Side-chain replacements in an antibody Fv modelled against a putative quinol monooxygenase

Target sequence: MNKFVLLVEFQVKPDDLTQFMDLVNANAHASVADEPGCLQFDVMQTLDDPCKVVLYEVYASENAFKEHMAMPHTQSFLAAGKPLVSGQKGLPMSRKAAPPIKHG

Starting Fv: VH: EVQLQQSGAELVRAGSSVKMSCKASGYTSMFDQINWVKQRPGQGLEWIGYIYLNDGETKYNEKFKGKTTLTVDKSSSTAYMQLRSLTSEDSAVYFCARADEFGGFFTLAYWGQGTTLTVSS VL: DISMTQGTSSLSARLGDRVTISCRASQDIGKSLNWYQQKPDGTVSLLIYYAKYLESGVPSRFSGSGSGTDYSLTISTLEQEDIATYFCQQGYGFTTTFGGGTKLEIK

Folding the sequences together gives this model.
Amino acid sequence: MNKFVLLVEFQVKPDDLTQFMDLVNANAHASVADEPGCLQFDVMQTLDDPCKVVLYEVYASENAFKEHMAMPHTQSFLAAGKPLVSGQKGLPMSRKAAPPIKHG
Amino acid sequence: EVQLQQSGAELVRAGSSVKMSCKASGYTSMFDQINWVKQRPGQGLEWIGYIYLNDGETKYNEKFKGKTTLTVDKSSSTAYMQLRSLTSEDSAVYFCARADEFGGFFTLAYWGQGTTLTVSS
Amino acid sequence: DISMTQGTSSLSARLGDRVTISCRASQDIGKSLNWYQQKPDGTVSLLIYYAKYLESGVPSRFSGSGSGTDYSLTISTLEQEDIATYFCQQGYGFTTTFGGGTKLEIK
């Protein structure tokens, strides 16, 4: 219930999509692997526009997100990704309910 | 569009305190980190510290811990810096600055115009 | 604390010259190194971030390079508007420091 959630949308330049996906996937994996406070980091593309990339990020706390922002893998992704996108926005949220995840 | 508007020049007496402001305008993230930077005449840039607009969490350069207090008014997206026990060494231009959402943690893409503080005896 | 040393405090060059400004960190900073330009009127702006990436609107004659402890800013062909003071800045971790600055003047 007190998890810090961030939904991030990127509009990726079409010619740069492959490069951007490589960068964001690497950052997503590093974030979960190397940050105890990063609980989930999903990378998604919208079905009607593959250049619209959406991240769903779950952190143990707001401080865990601040630590994520200071990590070398995060700083590397932000720097290299900036010229590859034409727009982005973030939506920070508090998770109010989290029923158990089913794996099927 | 994000802009940082700083309060006007200050002329104050030694021994007193001063409080200056930095208002973030436009649509700003409530998790934005506002950094403060000092520049004495003819000298370089010196980082003072930062404060988060959303929760007021701070980090200070150790040199400035006894001199400065950073606060926020979340409802107006305004950061404040108070300097106390003023001396001539505090006469400087003070900048506020922040990263954009794609900036690195300390990649300061947006700068205020600066507030000139003059401390008189 | 990580100290940042710029090789010279001032530098004279002719218009059209290639200019290189150096910056050294007291420890490896993982390319978390930014460059700022301060015009004579006091205006500060970001030029280069993460050692080599140009901020939007910065002319392509500016470039950055380096890794570990040693970094540089290069202006390939000096123009009148490039007369300014240049600061490097490390952003490694939760604190930051600026170099002392290099004032660039016309020779």
């Amino acid at each position: 219930m007190n998890k810090f959630v961030l939904l991030v949308e990127f509009q990726v330049k079409p010619d740069d999509l492959t490069q951007f996906m490589d960068l964001v996937n690497a950052n997503a994996h590093a974030s979960v692997a190397d940050e105890p406070g990063c609980l989930q980091f999903d990378v998604m593309q919208t079905l009607d526009d593959p250049c619209k990339v959406v991240l769903y990020e779950v952190y143990a706390s707001e401080n865990a997100f601040k630590e994520h922002m200071a990590m070398p893998h995060t700083q590397s992704f932000l720097a290299a990704g900036k010229p590859l996108v034409s727009g982005q926005k973030g939506l920070p949220m508090s998770r109010k309910a989290a029923p158990p995840i089913k794996h099927g | 569009e994000v802009q940082l508007q700083q309060s006007g020049a200050e002329l104050v007496r030694a021994g007193s305190s001063v409080k200056m402001s930095c208002k973030a305008s436009g649509y700003t993230s409530m998790f934005d980190q506002i950094n403060w930077v000092k520049q004495r005449p003819g000298q370089g840039l010196e980082w003072i510290g930062y404060i988060y607009l959303n929760d007021g969490e701070t980090k200070y350069n150790e040199k400035f811990k006894g001199k400065t207090t950073l606060t926020v008014d979340k409802s107006s997206s305004t950061a404040y810096m108070q300097l106390r026990s003023l001396t001539s060494e505090d006469s400087a231009v003070y900048f506020c600055a922040r990263a954009d959402e794609f900036g690195g943690f300390f990649t300061l893409a947006y700068w205020g115009q600066g507030t000139t503080l003059t401390v008189s005896s | 604390d990580i100290s940042m040393t710029q090789g010279t405090s001032s530098l004279s060059a002719r218009l059209g010259d290639r200019v290189t400004i150096s910056c050294r960190a007291s420890q490896d900073i993982g390319k978390s190194l930014n460059w700022y330009q301060q015009k004579p009127d006091g205006t500060v702006s970001l030029l280069i971030y993460y050692a080599k990436y140009l901020e939007s609107g910065v002319p392509s004659r500016f470039s950055g390079s380096g890794s570990g402890t040693d970094y540089s800013l290069t202006i390939s062909t000096l123009e009148q508007e490039d007369i300014a003071t240049y600061f490097c800045q490390q952003g490694y971790g939760f604190t930051t420091t600026f170099g002392g600055g290099t004032k660039l003047e016309i020779k």

The site on this *Undibacterium arcticum* protein comprises a largely helical stretch from E62 to P83, the loop residue V85 and the strand residues L6, F10, Q88, G90 and P92. Binder residues are marked HC (heavy chain) or LC (light chain) and numbered sequentially along each chain; unmarked residues are the target's. Every structure and every effect on binding is computed rather than measured. Each mutant is made from, and compared with, the best design so far, called the parent.

Mutant 1. For HC F102H with LC Y50L, the model expects binding to fall sharply. In the parent, HC F102 of CDR-H3 lies among F10, L78, K82, V85 and Q88, while LC Y50 of CDR-L2 covers Q75, S76 and A79. The mutant has no reliable pose. Histidine may be too polar for the largely hydrophobic pocket, and leucine lacks a flat ring to lay against the helix.

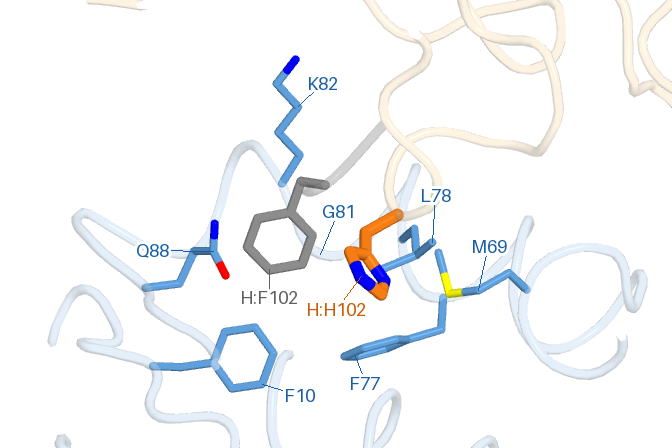
HC F102H on the parent's pose near F10, L78, K82 and Q88, with the old side chain gray, the new one orange and target residues blue. Throughout, dashed lines are the polar contacts of just the one model drawn; the text follows the consensus of the predictions, so the two can differ.

Mutant 2. With HC F102Y and LC Y53N, predicted binding is greatly weakened, and the model cannot place the Fv with confidence. Tyrosine keeps the ring at HC 102 but adds a hydroxyl that may be costly to bury. Asparagine removes the CDR-L2 ring that covers A79 and A80. Either could account for the loss.

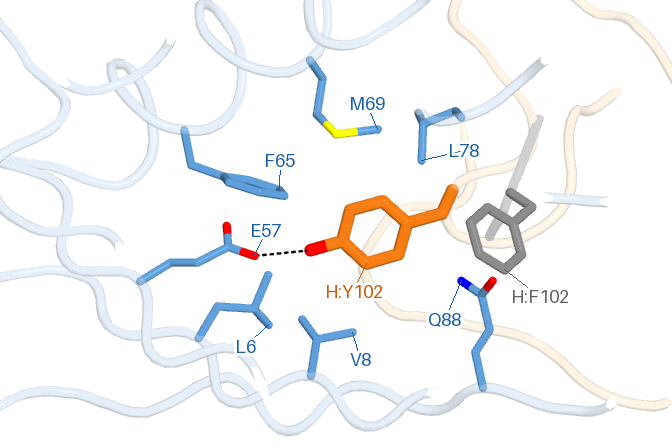
HC F102Y with the target's L6, V8, F65, M69, L78 and Q88.

Mutant 3. HC Y52L with LC Y49T is a probable impairment. The parent's HC Y52, in CDR-H2, rests against K66, and the framework residue LC Y49 against A79 and K82. Aromatic rings suit the long, positively tipped lysine side chain, so removing both plausibly hurts, although no dependable pose emerges to confirm this.

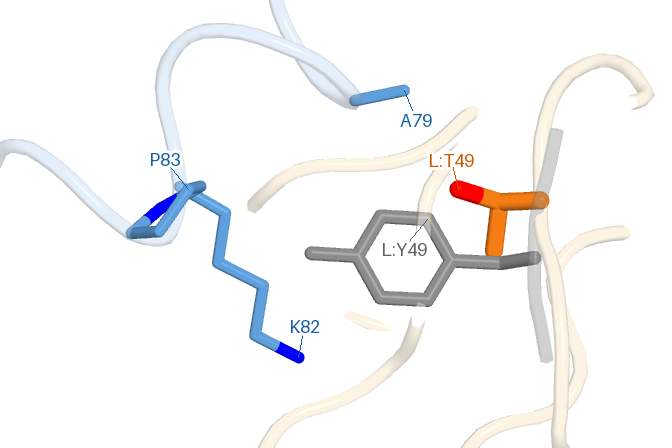
LC Y49T beside A79, K82 and P83.

Mutant 4. The Fv with HC F102I and LC F94S is predicted to be a much weaker binder than the parent. Its pose is uncertain. Isoleucine is hydrophobic but branched and smaller than phenylalanine, and may fill the pocket poorly. Serine gives up the CDR-L3 ring that meets E67 and A70.

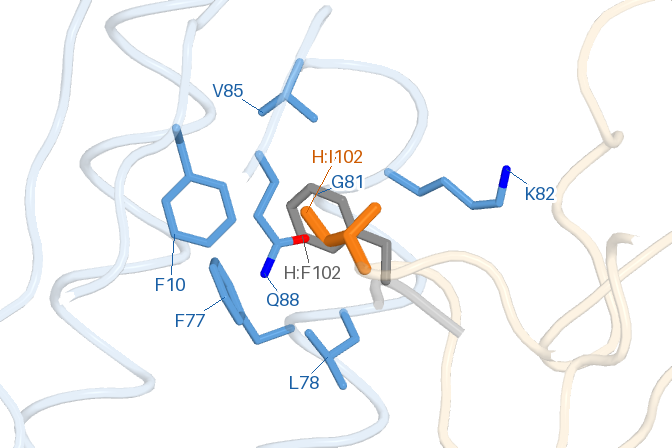
HC F102I among F10, L78, K82, V85 and Q88.

Mutant 5. HC Y52F with LC E55R leaves the modelled hold on the target looser, again without a trustworthy pose. LC E55, in CDR-L2, forms a salt bridge with K82 in the parent, and arginine would turn that attraction into repulsion. HC 52 loses only its hydroxyl, a cost that cannot be separated from the charge reversal.

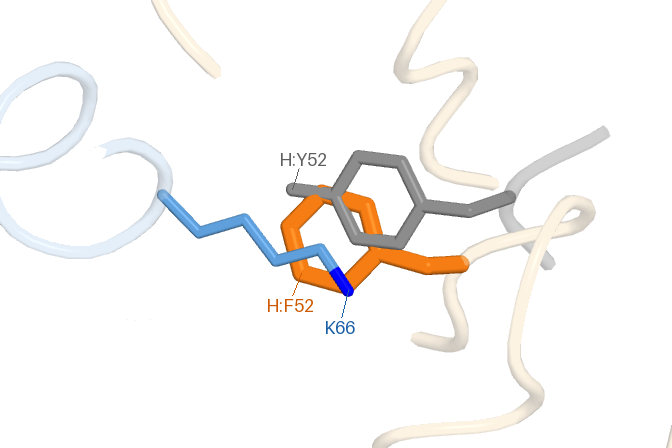
HC Y52F beside K66.

Mutant 6. For HC F105L with LC S32A, the model expects binding to rise. In CDR-H3, HC F105 contacts M69 and A70, whereas leucine retains A70. In CDR-L1, alanine gives up the serine's hydrogen bond to Q75 and only grazes that residue. These contacts do not explain the gain, though leucine may sit more easily against the helix. Both replacements pass into the new parent.

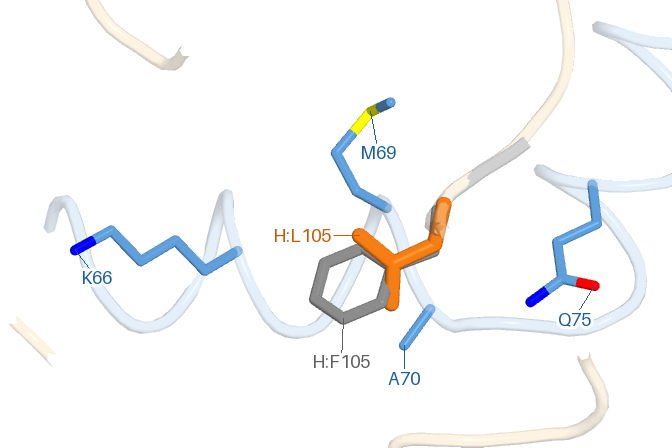
HC F105L with K66, M69, A70 and Q75.

Mutant 7. With LC Y50G and LC G91I, predicted binding is weakened. Glycine at LC 50 abandons Q75 and S76 and scarcely reaches A79. Isoleucine at LC 91, in CDR-L3, loses the backbone hydrogen bond to Q75, and LC F94 shifts from E67 to M71. Poorer coverage around Q75 is a likely cause.

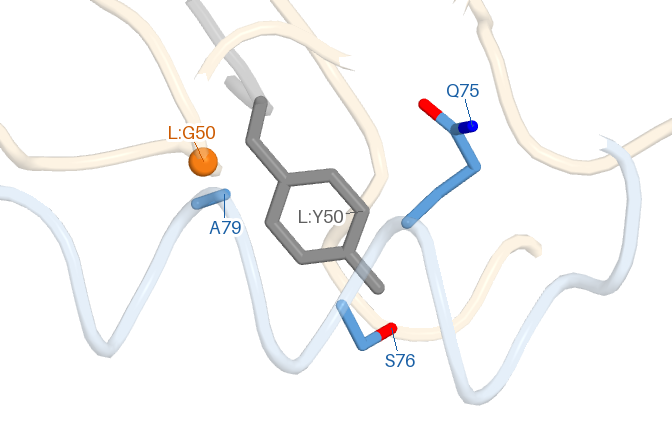
LC Y50G beside Q75, S76 and A79.

Mutant 8. HC F31Q with HC D55Q is a probable impairment. HC F31, in CDR-H1, now lies against F4, E62 and F65; glutamine meets M69 instead. In CDR-H2, neutralizing HC D55 removes an unfavorable charge near E62 but also a salt bridge with K66, and HC N54 loses its hydrogen bond to E62. The lost polar links may outweigh the relief from repulsion.

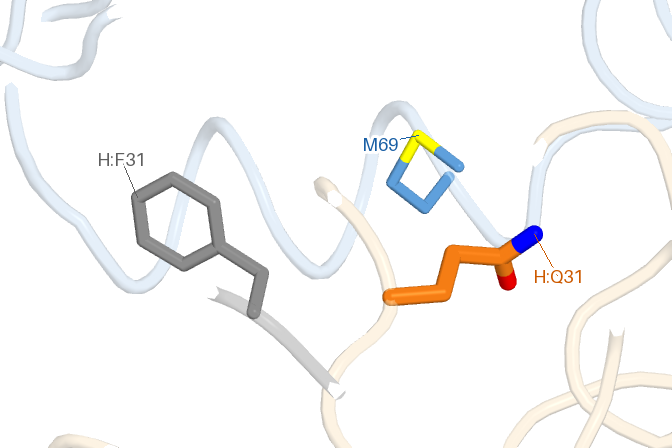
HC F31Q near M69, with the parent laid onto the mutant's pose.

Mutant 9. The Fv with HC Y52D and LC F94S is predicted to be a weaker binder. Despite its complementary charge, aspartate makes only glancing contact with K66, where the tyrosine lay against it. Serine lets go of E67 and A70. HC M30 gains G90, but the HC N54 hydrogen bond to E62 disappears. Short polar side chains seem poor substitutes for these rings.

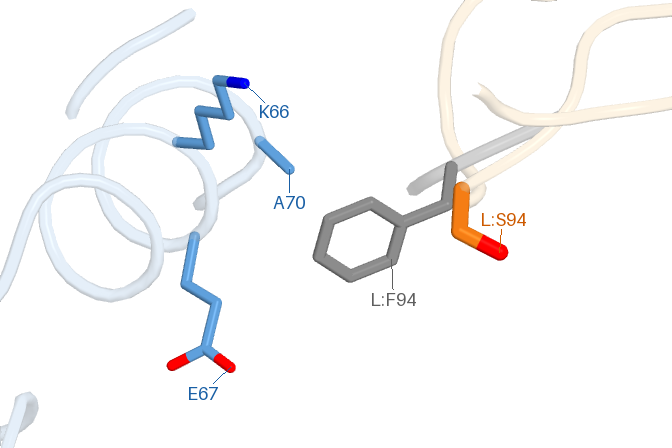
LC F94S with K66, E67 and A70.

Mutant 10. HC F31N with HC Q33F leaves the modelled hold on the target tighter. Asparagine trades F4, E62 and F65 for M69, while phenylalanine at HC 33 lies against K66, where glutamine had no stable contact. HC M30 gains V8 and G90, and HC Y52 forms a hydrogen bond to E62. Moving the ring along CDR-H1 appears to seat the loop better. Both replacements are carried forward.

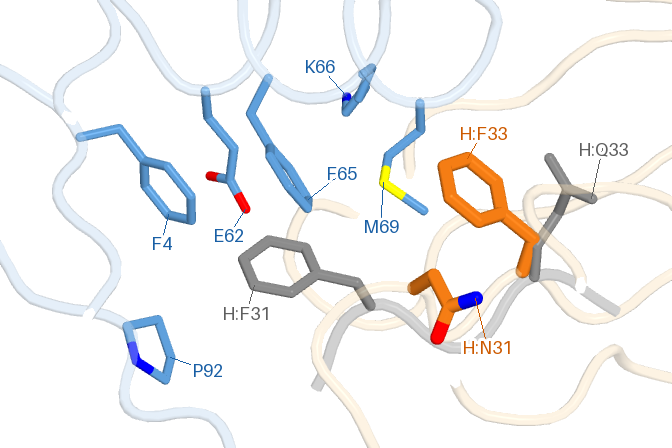
HC F31N and HC Q33F with F4, E62, F65, K66, M69 and P92.

Mutant 11. For HC G104Y with LC E55D, the model expects binding to fall. Glycine in CDR-H3 only brushes M69 and L78, whereas tyrosine engages M69, A70 and Q75. However, HC N31 loses M69, HC F102 loses V85, and the shorter acid at LC 55 no longer pairs with K82. The added bulk may displace its neighbors, and it does not appear to repay the lost salt bridge.

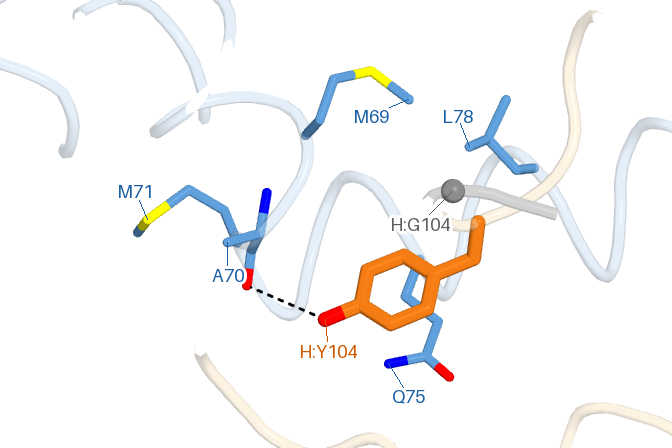
HC G104Y with M69, A70, M71, Q75 and L78.

Mutant 12. With HC F33Q and HC L105F, predicted binding is greatly weakened. Both restore starting residues, removing the ring on K66 and enlarging the side chain that now meets M69, and no reliable pose results. This suggests that HC F33, HC L105 or both matter to the parent.

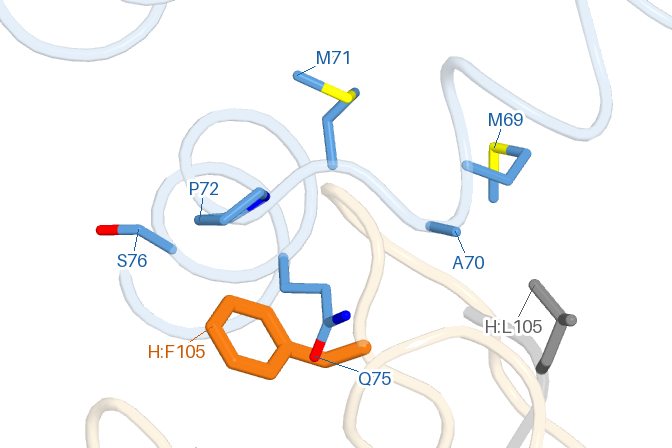
HC L105F on the parent's pose near M69, A70, P72 and Q75.

Mutant 13. HC M30D with LC G93Y is a probable severe impairment. HC M30 of CDR-H1 occupies a nonpolar patch formed by L6, V8, F65 and G90, where a carboxylate would be poorly solvated. LC G93 of CDR-L3 skims A70 and Q75 and may leave no room for tyrosine. The pose is too uncertain to test either inference.

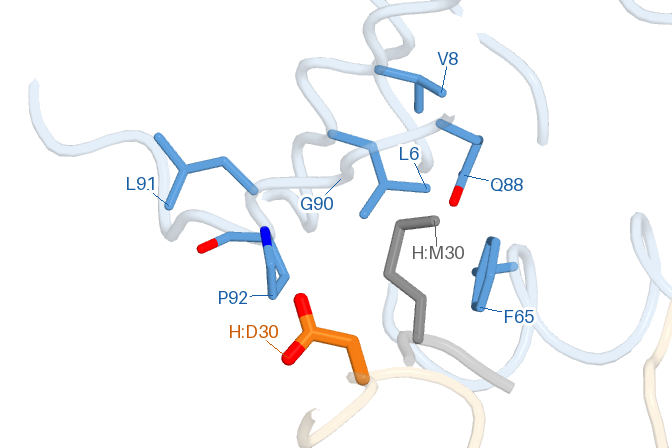
HC M30D on the parent's pose near L6, V8, F65 and G90.

Mutant 14. The Fv with LC Y49D and LC Y53F is predicted to be a much weaker binder. Phenylalanine at LC 53 preserves the contacts with A79 and A80. Aspartate at LC 49 keeps A79 but loses K82 despite its opposite charge, and HC N31 loses M69. The contacts point toward LC 49, although neither replacement is tested alone.

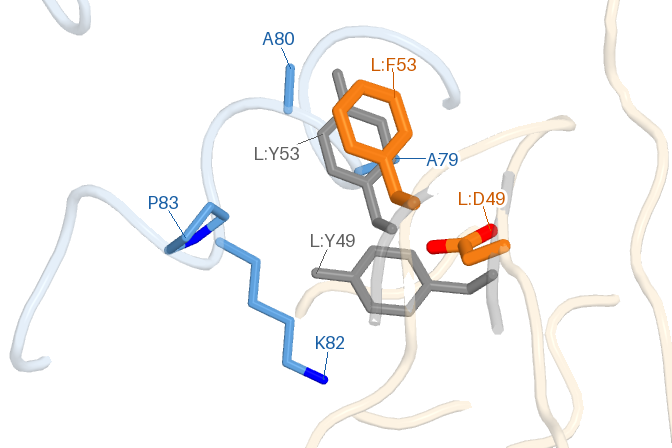
LC Y53F and LC Y49D with A79, A80, K82 and P83.

Mutant 15. HC D55N with LC Y49F leaves the modelled hold on the target looser. Asparagine exchanges the K66 salt bridge for a hydrogen bond to E62, while HC Y52 slips off K66 and HC M30 off V8. Phenylalanine at LC 49 retains A79 and K82. As in mutant 8, losing the charge at HC 55 is a plausible cause, though the missing tyrosine hydroxyl may contribute.

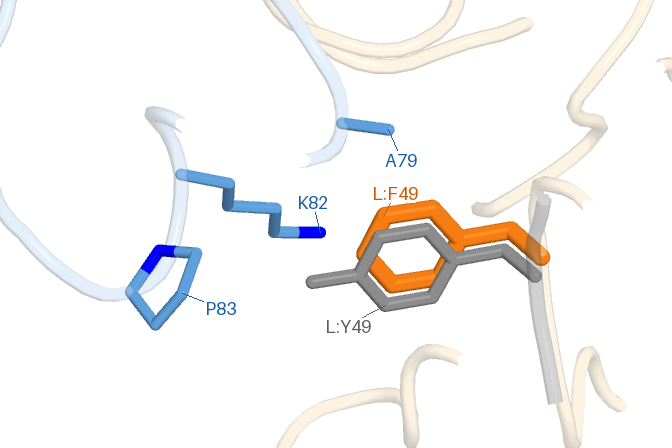
LC Y49F beside A79, K82 and P83.

Mutant 16. For HC M30V with LC Y49D, the model expects binding to fall sharply. Valine keeps L6 and G90 but not V8 or F65, and aspartate loses K82 and hardly reaches A79. HC F102 gains F77 and G81, while HC L105 loses M69. The replacement shared with mutant 14, LC Y49D, is the stronger suspect.

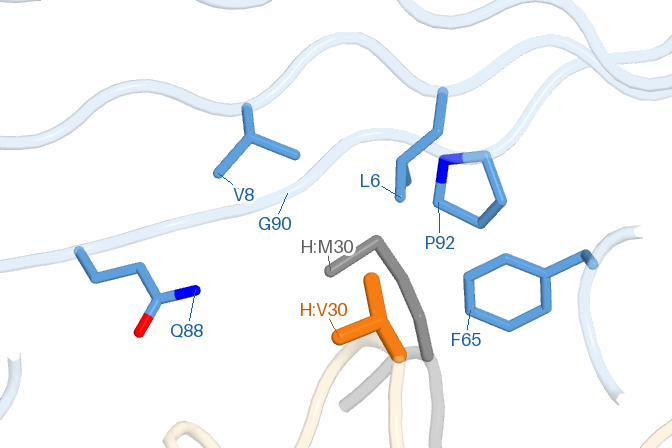
HC M30V with L6, V8, F65, Q88, G90 and P92.

Mutant 17. With HC M30T and HC E57D, predicted binding is about unchanged. Threonine keeps L6 and G90 and trades V8 and F65 for P92. In CDR-H2, the shorter acid preserves the K66 salt bridge, while HC Y52 loses its hydrogen bond to E62. HC 30 seems to tolerate a smaller neutral residue, unless the two effects cancel. The parent is retained.

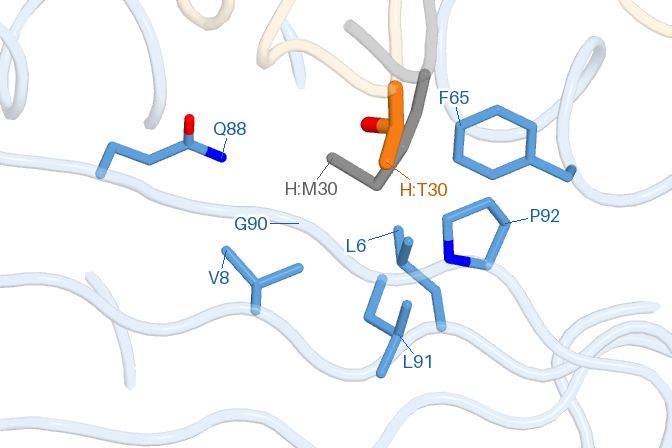
HC M30T with L6, V8, F65, Q88, G90 and P92.

Mutant 18. HC D32Y with HC E57D is a probable improvement. In CDR-H1, HC D32 has no stable contact, and tyrosine only lightly meets E62 and P92. HC D57 keeps the K66 salt bridge, and HC N31 loses M69. Comparison with mutant 17 hints that HC D32Y helps, perhaps by removing an acid near E62, but it is not isolated. Both replacements are kept.

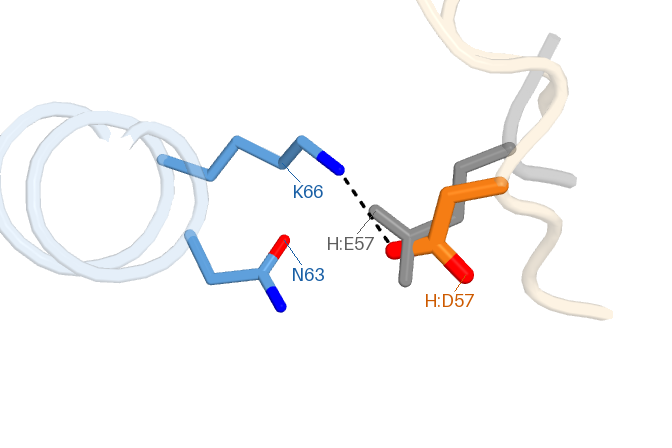
HC E57D with N63 and K66.

Mutant 18 is the best design overall and is predicted to bind far better than the starting Fv, with a confidently modelled interface. It carries HC F31N, HC D32Y, HC Q33F, HC E57D, HC F105L and LC S32A.

Final Fv: VH: EVQLQQSGAELVRAGSSVKMSCKASGYTSMNYFINWVKQRPGQGLEWIGYIYLNDGDTKYNEKFKGKTTLTVDKSSSTAYMQLRSLTSEDSAVYFCARADEFGGLFTLAYWGQGTTLTVSS VL: DISMTQGTSSLSARLGDRVTISCRASQDIGKALNWYQQKPDGTVSLLIYYAKYLESGVPSRFSGSGSGTDYSLTISTLEQEDIATYFCQQGYGFTTTFGGGTKLEIK

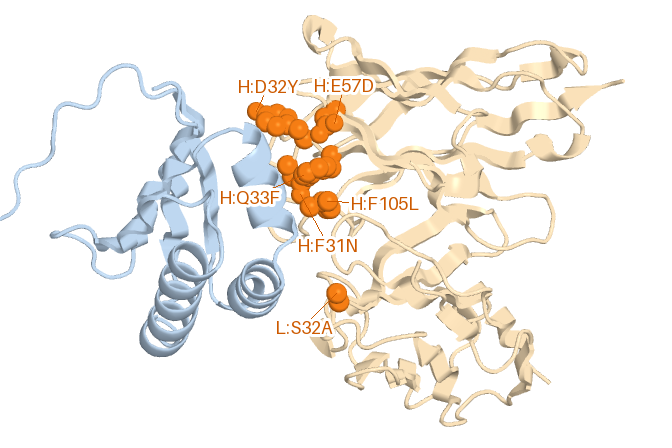
The final complex, with the target pale blue, the binder pale orange and side chains that differ from the start as orange spheres.

Because all replacements come in pairs, preferences at single positions remain inferences. The predictions favor surrounding each of the target's lysines K66 and K82 with both rings and acids. K66 takes the aromatics HC F33 and HC Y52, aspartate at HC 55 and either acid at HC 57, while HC Y52 and HC N54 hydrogen-bond to nearby E62. K82 takes LC Y49, HC D100 and the full length of glutamate at LC 55. The pocket lined by F10, L78 and V85 favors phenylalanine at HC 102, and the helical surface favors rings at LC 50, LC 53 and LC 94. Leucine at HC 105 suits M69 and A70, methionine or threonine at HC 30 suits L6 and G90, and glycine at LC 91 offers its backbone to Q75.

The predictions argue against swapping the rings beside the lysines for acids, neutralizing or reversing their salt-bridge partners, placing a charge at HC 30, or altering HC F102. Mutants that put bulky side chains in place of the glycines at HC 104, LC 91 and LC 93 are also predicted to bind less well.